# A minibinder against 2-amino-4-deoxychorismate dehydrogenase

A glutamate projects from a helix of bacterial 2-amino-4-deoxychorismate dehydrogenase, offering a binder a charge to pair with, a backbone to hydrogen bond to and a short hydrocarbon stem to lie against. Here a 63-residue minibinder covers it and the neighbouring surface. All structures and outcomes are computed rather than measured, with each effect on binding estimated by modelling the complex and scoring its interface.

Target sequence: MKVLGIAGSPREKSNSLYYLNCALEEIEKAGIATEVIALRDKKIEPCSACYDCREARLCTINDDFGEIFDKMLKAEGIVLSTPVYVSSITVPLMSVLQRSAFVAHWGGKMLMGKVGAPITVAQRAGQNMALSQMLMWYFFNGMTVPGSIYWNVCIAGTRGARDPEKDEIGIQTLKAFGKNMSAVMKKIFV

Starting binder: MSEERVPHAMSVFPRFVRRGKTKSADRILGVLIRYARKEGNEELLIRIIREAARAMREYRRRR

Modelled complex:
């Protein structure tokens, strides 16, 4: 069993990556392998609405998306983590979600039955709006979303505004989420 | 791209060429070439180039 974490931040050392690792560490403690892809150094074009994937069953845009999608297919779990920009997820992450949803749909629901949940982080507000966007991606793809003790919503700022280490409720929520996701995956796949 | 998906992608490429969807055909070709190079599969790379050349010649002949 393997979990793929996808970090949507454009920043090298991002709060969203910090929180993603909080969840993934608990998943690894449960004996489930993890891998992280940070989108900041990937070339990911927006979907062009060409519909090539309907017949090709792959996205024909030749950039870093194809390798990311291959890793999605190989993983039993997918965890998304992103900063919130103007109540939305990052543009590279949105491109991954849209292109993967189309390819998976036309390819026979290629993501069906996978497990995971989204994580959002913002200094003040917008986390639930962005979380809902990502939850719709999980639902559309026929995935199972394990819960936690709260929404996977985290409060931290950039450049010293608020350290993620001081977000005790956020850290507790993501650790509980990681433990619950591991338990769910063991019941579904093993 | 994965090994089990290569045969289907190879079959789609000439269909896109025959329909005049040359932009889409070029993009699939690029995806296939990138995969073959990443895997170090020289035999596959040669096959891709050969099939692409054949499809393009047939398309030109029918025009």
């Amino acid at each position: 069993m393997k979990v793929l974490g996808i970090a949507g931040s454009p920043r090298e050392k991002s709060n969203s990556l910090y929180y993603l690792n909080c969840a993934l560490e608990e998943i690894e403690k449960a004996g489930i392998a993890t891998e992280v892809i940070a989108l900041r150094d990937k070339k990911i074009e927006p979907c062009s609405a060409c519909y090539d994937c309907r017949e090709a069953r792959l996205c024909t845009i030749n950039d870093d998306f194809g390798e990311i999608f291959d890793k999605m297919l190989k993983a039993e779990g997918i965890v998304l983590s992103t900063p919130v920009y103007v109540s939305s997820i990052t543009v590279p992450l949105m491109s991954v979600l849209q292109r993967s949803a189309f390819v998976a749909h036309w390819g026979g629901k290629m993501l069906m039955g996978k497990v995971g949940a989204p994580i959002t982080v913002a200094q003040r507000a917008g986390q639930n709006m962005a979380l809902s966007q990502m939850l719709m991606w999980y639902f559309f793809n026929g995935m199972t979303v394990p819960g936690s003790i709260y929404w996977n919503v985290c409060i931290a700022g950039t450049r010293g505004a608020r350290d993620p280490e001081k977000d005790e409720i956020g850290i507790q929520t993501l650790k509980a989420f990681g433990k619950n996701m591991s338990a769910v995956m063991k019941k579904i796949f093993v | 791209m994965s090994e089990e998906r290569v045969p289907h992608a190879m079959s789609v490429f000439p269909r896109f060429v025959r329909r005049g969807k040359t932009k889409s055909a070029d993009r699939i070709l690029g995806v296939l070439i990138r995969y073959a190079r990443k895997e170090g599969n020289e035999e596959l790379l040669i096959r891709i180039i050969r099939e692409a050349a054949r499809a393009m010649r047939e398309y030109r002949r029918r025009r």

The glutamate is target E55. In the starting model, binder helix 1 surrounds it with H8, V12, R15, F16 and R19, while binder K21 and S24 engage target D52. Helix 2 crosses target T60 and N62 toward the acidic D64 and E67, and the binder's N terminus reaches target L58 and D70.

Each step applies substitutions to the template, the best design so far, and is compared with it.

## The E55 patch and the binder's N terminus

Step 1, R5→E/F16→R, is inferior by the score. In the template, binder R5 hydrogen bonds to the backbone of target R57, and binder F16 rests against target D52 and E55. The variant cannot be placed reliably, so its contacts are unknown. Adding a carboxylate near an acidic surface and removing an aromatic ring are both plausible costs.

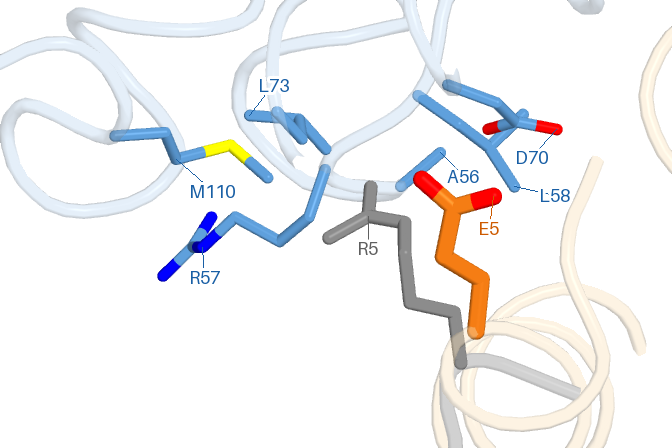
R5→E, with the old side chain gray, the new one orange and target residues, including R57, L58 and D70, blue. In every panel, a dashed line is a polar contact in that particular model; a bond that most other predictions lack is treated as absent in the text.

Step 2, M1→I, leaves the score about level. The binder's first residue keeps its backbone hydrogen bond to target D70 but stops touching target L58, while binder R34 gains a hydrogen bond to target N62. A backbone bond needs no particular side chain, which may explain the tolerance. Ties are not carried forward, so M1 stays.

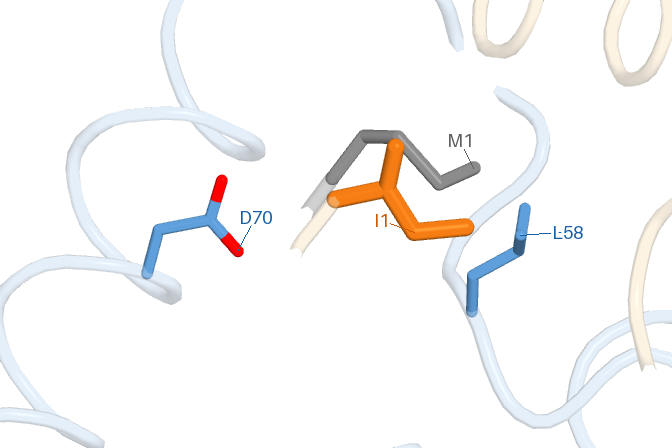
M1→I beside target L58 and D70.

In step 3, R15→M/R19→H is expected to make little difference. These helix 1 arginines form salt bridges with target E55. Methionine lies against the glutamate instead, and histidine finds no lasting partner. Binder K21 also loses its bridge to target D52, while binder R27 picks up target C50. The lost ion pairs seem to contribute little, perhaps because water competes well for such charges.

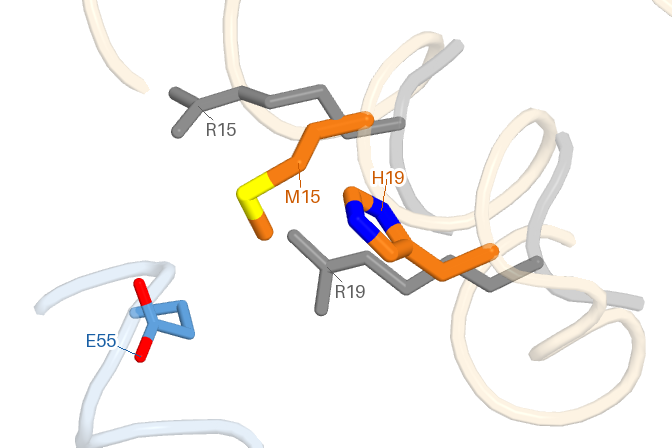
R15→M/R19→H with target E55.

Step 4, V12→K/K21→H, is expected to hurt. Binder V12 sits against target E55 and A56, and K21, in the loop after helix 1, pairs with target D52. The variant has no dependable docking arrangement. Since the K21 bridge disappears harmlessly in step 3, suspicion falls on replacing a compact valine with a long, charged lysine, although that change is not tested alone.

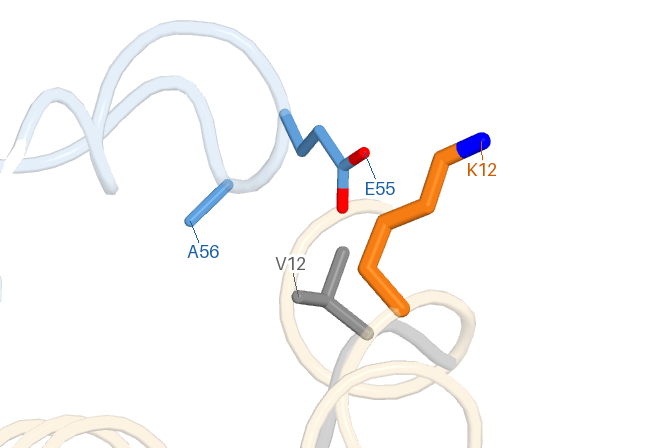
V12→K near target E55 and A56.

Step 5 introduces V12→Y/R27→H and is inferior by the score. It replaces the valine facing target E55 and A56, along with the helix 2 arginine lying on target T60, and the binder's position becomes uncertain. Tyrosine may be too bulky for the valine's space, or histidine too short to reproduce the arginine's contact. The starting design remains the template.

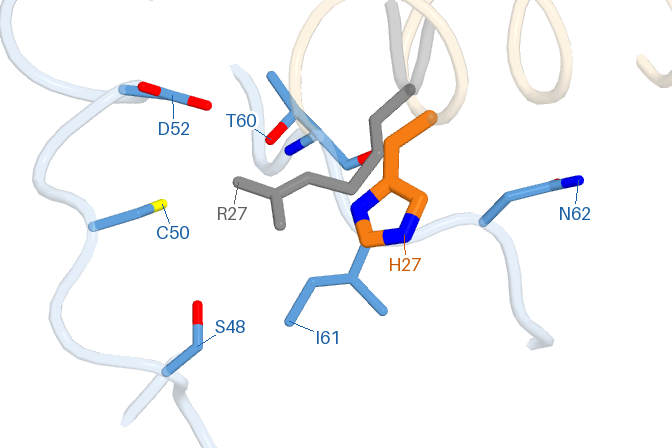
R27→H among target residues including D52, T60 and N62.

## The edges of the interface

Step 6, R19→Y/K38→A, scores much like the template. The salt bridges from binder R19 to target E55 and from binder K38 to target E67 vanish, and neither replacement holds a contact. Binder K21 again releases target D52. Charge pairs at either end of the site thus appear dispensable.

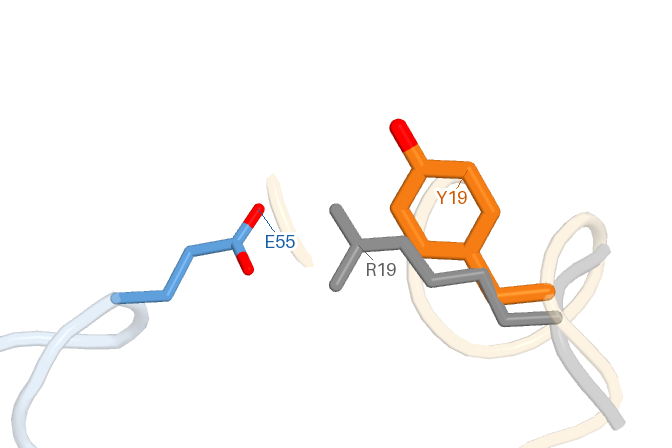
R19→Y beside target E55.

With S2→F/R15→Y, step 7 is expected neither to help nor to hurt. Binder S2 only grazes target D70, whereas phenylalanine lies on target L58 and bonds to D70 through its backbone. Binder M1, however, gives up its own bond to D70. Tyrosine at position 15 trades a salt bridge for packing against target E55, and the binder R19 bridge lapses too. Gains and losses may simply cancel.

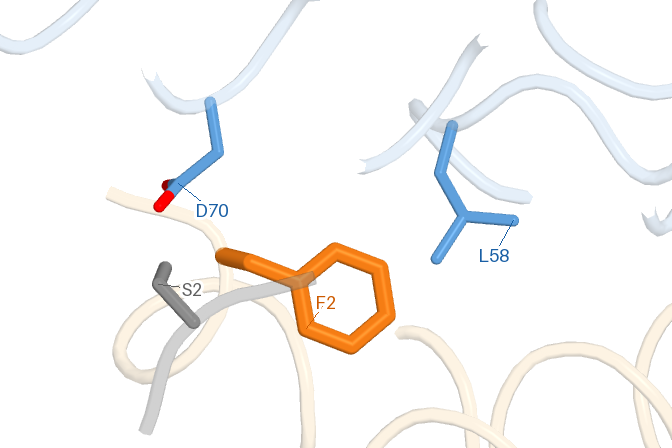
S2→F with target L58 and D70.

Step 8, M1→Y/G30→R, is comparable by the score. Tyrosine retains the contacts with target L58 and D70, spreads onto G66 and F69, and hydrogen bonds to the C59 backbone. In helix 2, arginine leans on target N62, where glycine made a backbone hydrogen bond. Binder A9 and V31 now reach target L58, but binder R5, V12 and K21 lose their links to target R57, E55 and D52, respectively. Richer contacts at one residue need not improve the whole interface, and the template is unchanged.

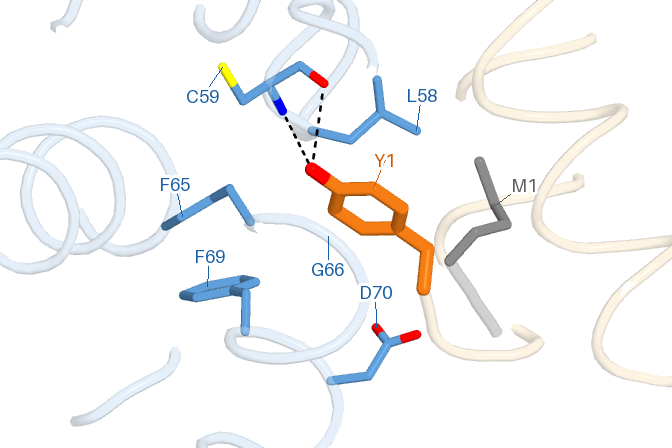
M1→Y with target residues including L58, C59, G66, F69 and D70.

## From the T60 loop to the acidic helices

Step 9, F16→V/V31→P, is expected to hurt. Binder F16 covers target D52 and E55, and binder V31 meets target T60 and N62. No trustworthy complex emerges for the variant. Valine offers less surface than phenylalanine, and proline, lacking an amide hydrogen, tends to disrupt a helix, so either could be responsible.

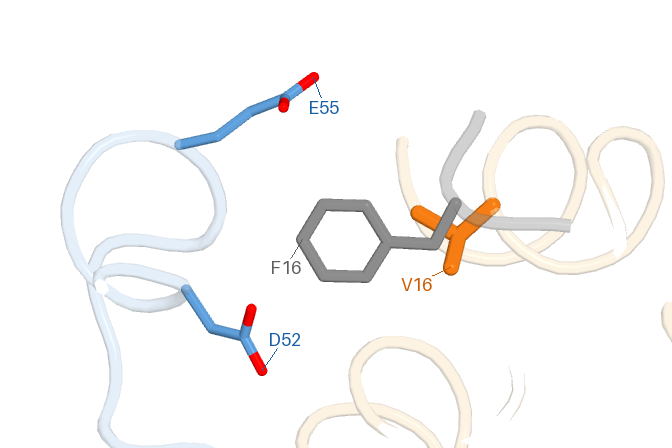
F16→V, laid onto the earlier design's pose, with target D52 and E55.

In step 10, R27→K/V31→H proves inferior by the score. Both original helix 2 residues touch target T60, with V31 also meeting N62, and the altered binder has no reliable placement. Lysine preserves charge but lacks arginine's flat guanidinium group, while histidine is larger and more polar than valine. The fit against this loop may depend on shape.

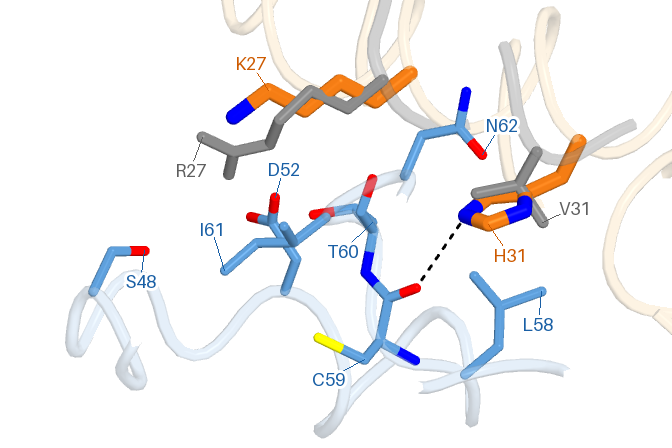
R27→K/V31→H near target D52 and the stretch from L58 to N62.

Step 11, R15→M/K38→R, produces no appreciable change in score. Methionine again replaces a salt bridge with packing on target E55, and binder K21 loses its pairing with target D52. Arginine at binder position 38 preserves the bridge to target E67 and also rests against that residue, a conservative exchange consistent with the result. Neither substitution is kept.

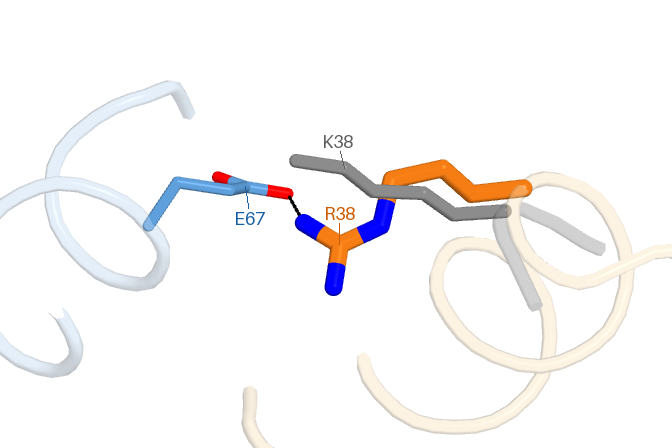
K38→R beside target E67.

Step 12, I28→L/K38→R, is far superior by the score. In helix 2, I28 only brushes target A56 and T60, whereas leucine settles against L58 and T60. Binder R38 lies along target E67 and now forms its salt bridge with D70. Leucine branches farther from the backbone than isoleucine and suits helices better, so it may fit the loop's nonpolar surface more comfortably. The neutral result of step 11 points toward leucine as the main cause, without isolating it. Both substitutions enter the template.

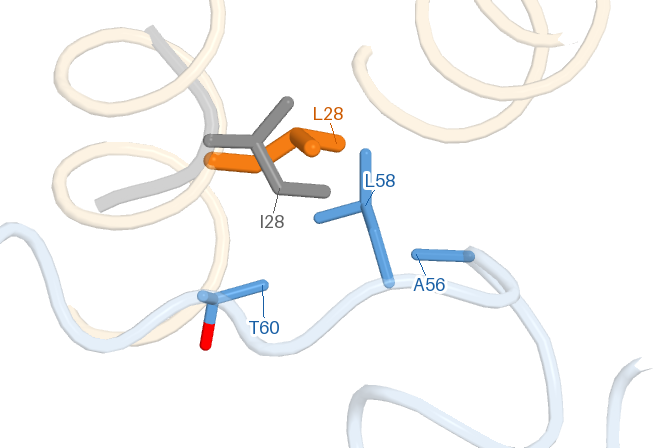
I28→L with target A56, L58 and T60.

Step 13, F16→W, is expected to help. Phenylalanine touches target D52 and E55. Tryptophan keeps those contacts, extends to A56 and T60, and hydrogen bonds to E55, while binder R5 gains contact with target F69. The indole combines a broad face with an NH donor, which plausibly suits a patch where carboxylates adjoin small nonpolar groups. This single substitution accounts for the gain and is carried forward.

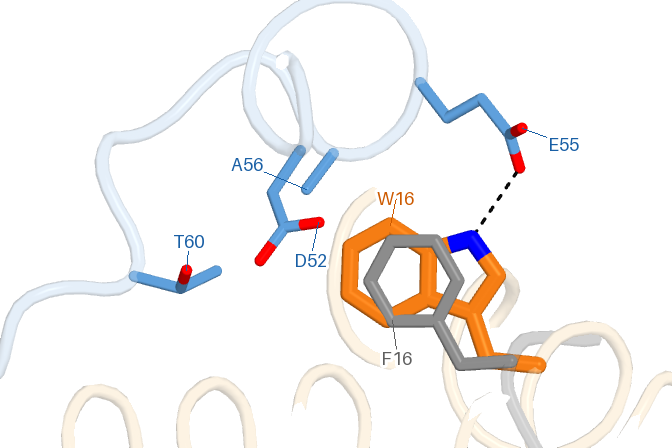
F16→W with target D52, E55, A56 and T60.

## The binder's helices and their contact faces

Step 14 makes P7→A/E51→I and is superior by the score. Neither binder position, in helix 1 and helix 3 respectively, has a persistent target contact before or after. Binder R5 loses target F69, and binder R34 loses its hydrogen bond to the target D63 backbone, so the contacts do not explain the gain. Alanine may regularize helix 1, or isoleucine may support the fold. The pair joins the template.

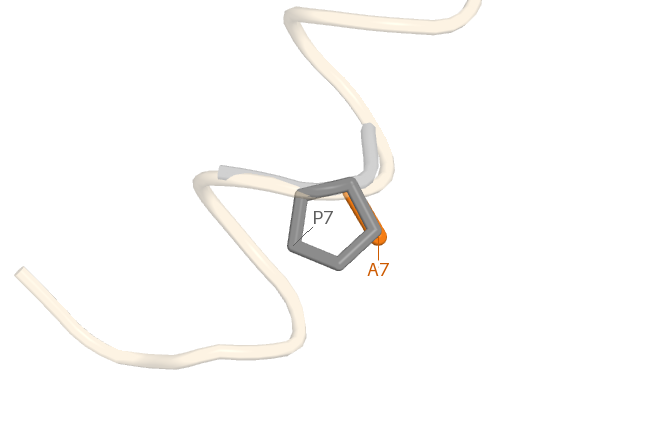
P7→A, with no target residue close enough to be drawn.

In step 15, A9→L/R38→P is expected to hurt greatly. Binder A9 touches target L58, and the larger leucine reaches A56 as well. Binder V31 gains contact with L58, but binder L28 loses it. Proline removes the contact between position 38 and target E67. Crowding around L58, distortion of helix 2, or both could explain the drop, and the template stands.

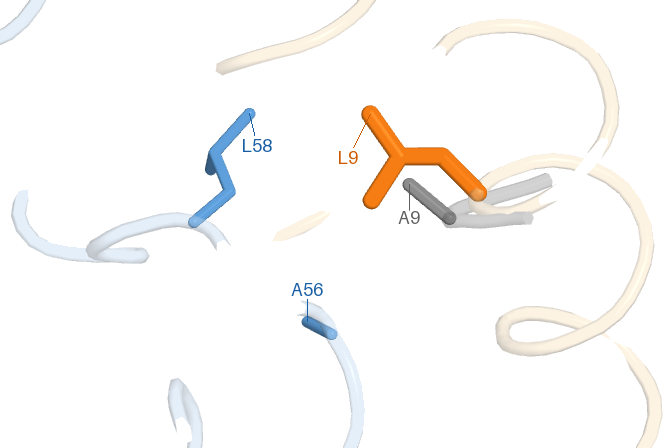
A9→L beside target A56 and L58.

Step 16, R38→A, is essentially neutral by the score. Arginine's packing against target E67 disappears, and alanine supplies nothing in its place. The template keeps R38, but this side chain appears unnecessary. That strengthens the case for L28 in step 12 and suggests that merely losing arginine does not explain step 15.

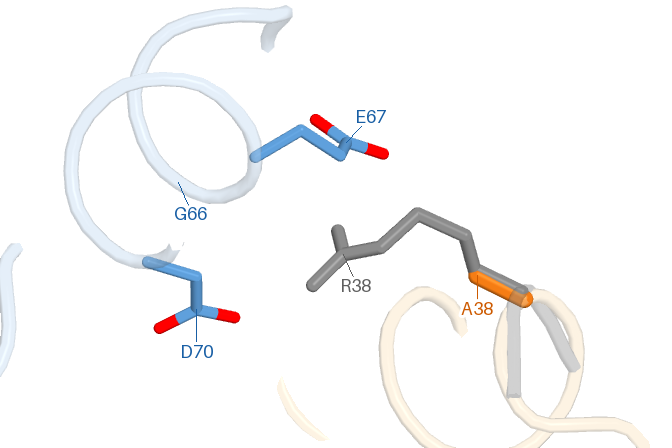
R38→A near target G66, E67 and D70.

Step 17, H8→F/L28→A, comes out inferior by the score. Phenylalanine retains histidine's packing on target A56 and R57 but cannot make its hydrogen bond to the E55 backbone. Alanine loses leucine's hold on target L58 and scarcely reaches T60. Binder M1 also leaves L58, and new contacts from binder R5, K21 and V31 to target L73, E55 and L58, respectively, do not compensate. The missing bond and the missing bulk are both credible causes, and neither substitution is retained.

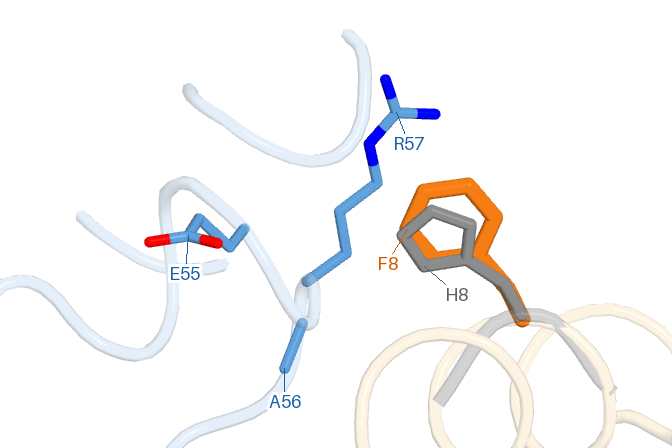
H8→F with target E55, A56 and R57.

Step 18, W16→K/Y35→R, is far inferior by the score. Lysine forms a salt bridge with target E55 but abandons tryptophan's coverage of D52, E55, A56 and T60. In helix 2, Y35 hardly meets target D70, while arginine pairs with it and touches G66. Binder R5 gains target F69 and L73, and binder R34 recovers its bond to the D63 backbone, but binder R27 loses its packing and hydrogen bond at target T60. The effects cannot be separated, yet added charge pairs seem a poor exchange for close packing. The template is unchanged.

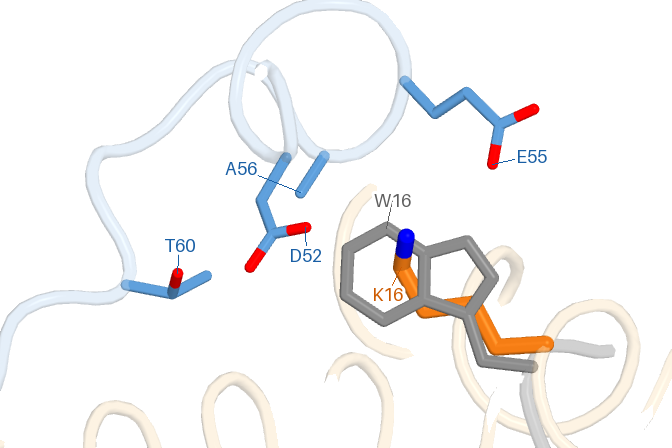
W16→K with target D52, E55, A56 and T60.

## The interface as a whole

The best design is the template from step 14, carrying P7→A/F16→W/I28→L/K38→R/E51→I. It is far superior to the start by the score, and its interface is predicted with confidence.

Final binder: MSEERVAHAMSVFPRWVRRGKTKSADRLLGVLIRYARREGNEELLIRIIRIAARAMREYRRRR

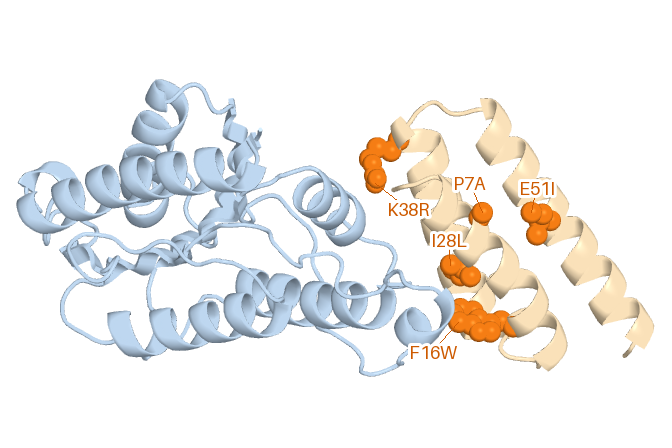
The final complex, with the target pale blue, the binder pale orange and side chains that differ from the start as orange spheres.

Although the site is acidic, the predictions favor close packing over target E55, A56, L58 and T60 more than extra salt bridges. The clearest preference is for tryptophan at binder position 16, providing both surface and a hydrogen bond donor. Leucine at 28 is supported by inference. Paired substitutions more tentatively favor keeping compact nonpolar residues at 9, 12 and 31, a hydrogen bonding histidine at 8, and arginines at 5 and 27. Away from the target, A7 and I51 are favored together.

Binder positions 1, 2, 15, 19 and 30 tolerate the replacements tried, and 38 accepts lysine, arginine or alanine. The predictions count against designs that put proline in helix 2, enlarge the small contact residues, or give up the broad packing at 16 and 28.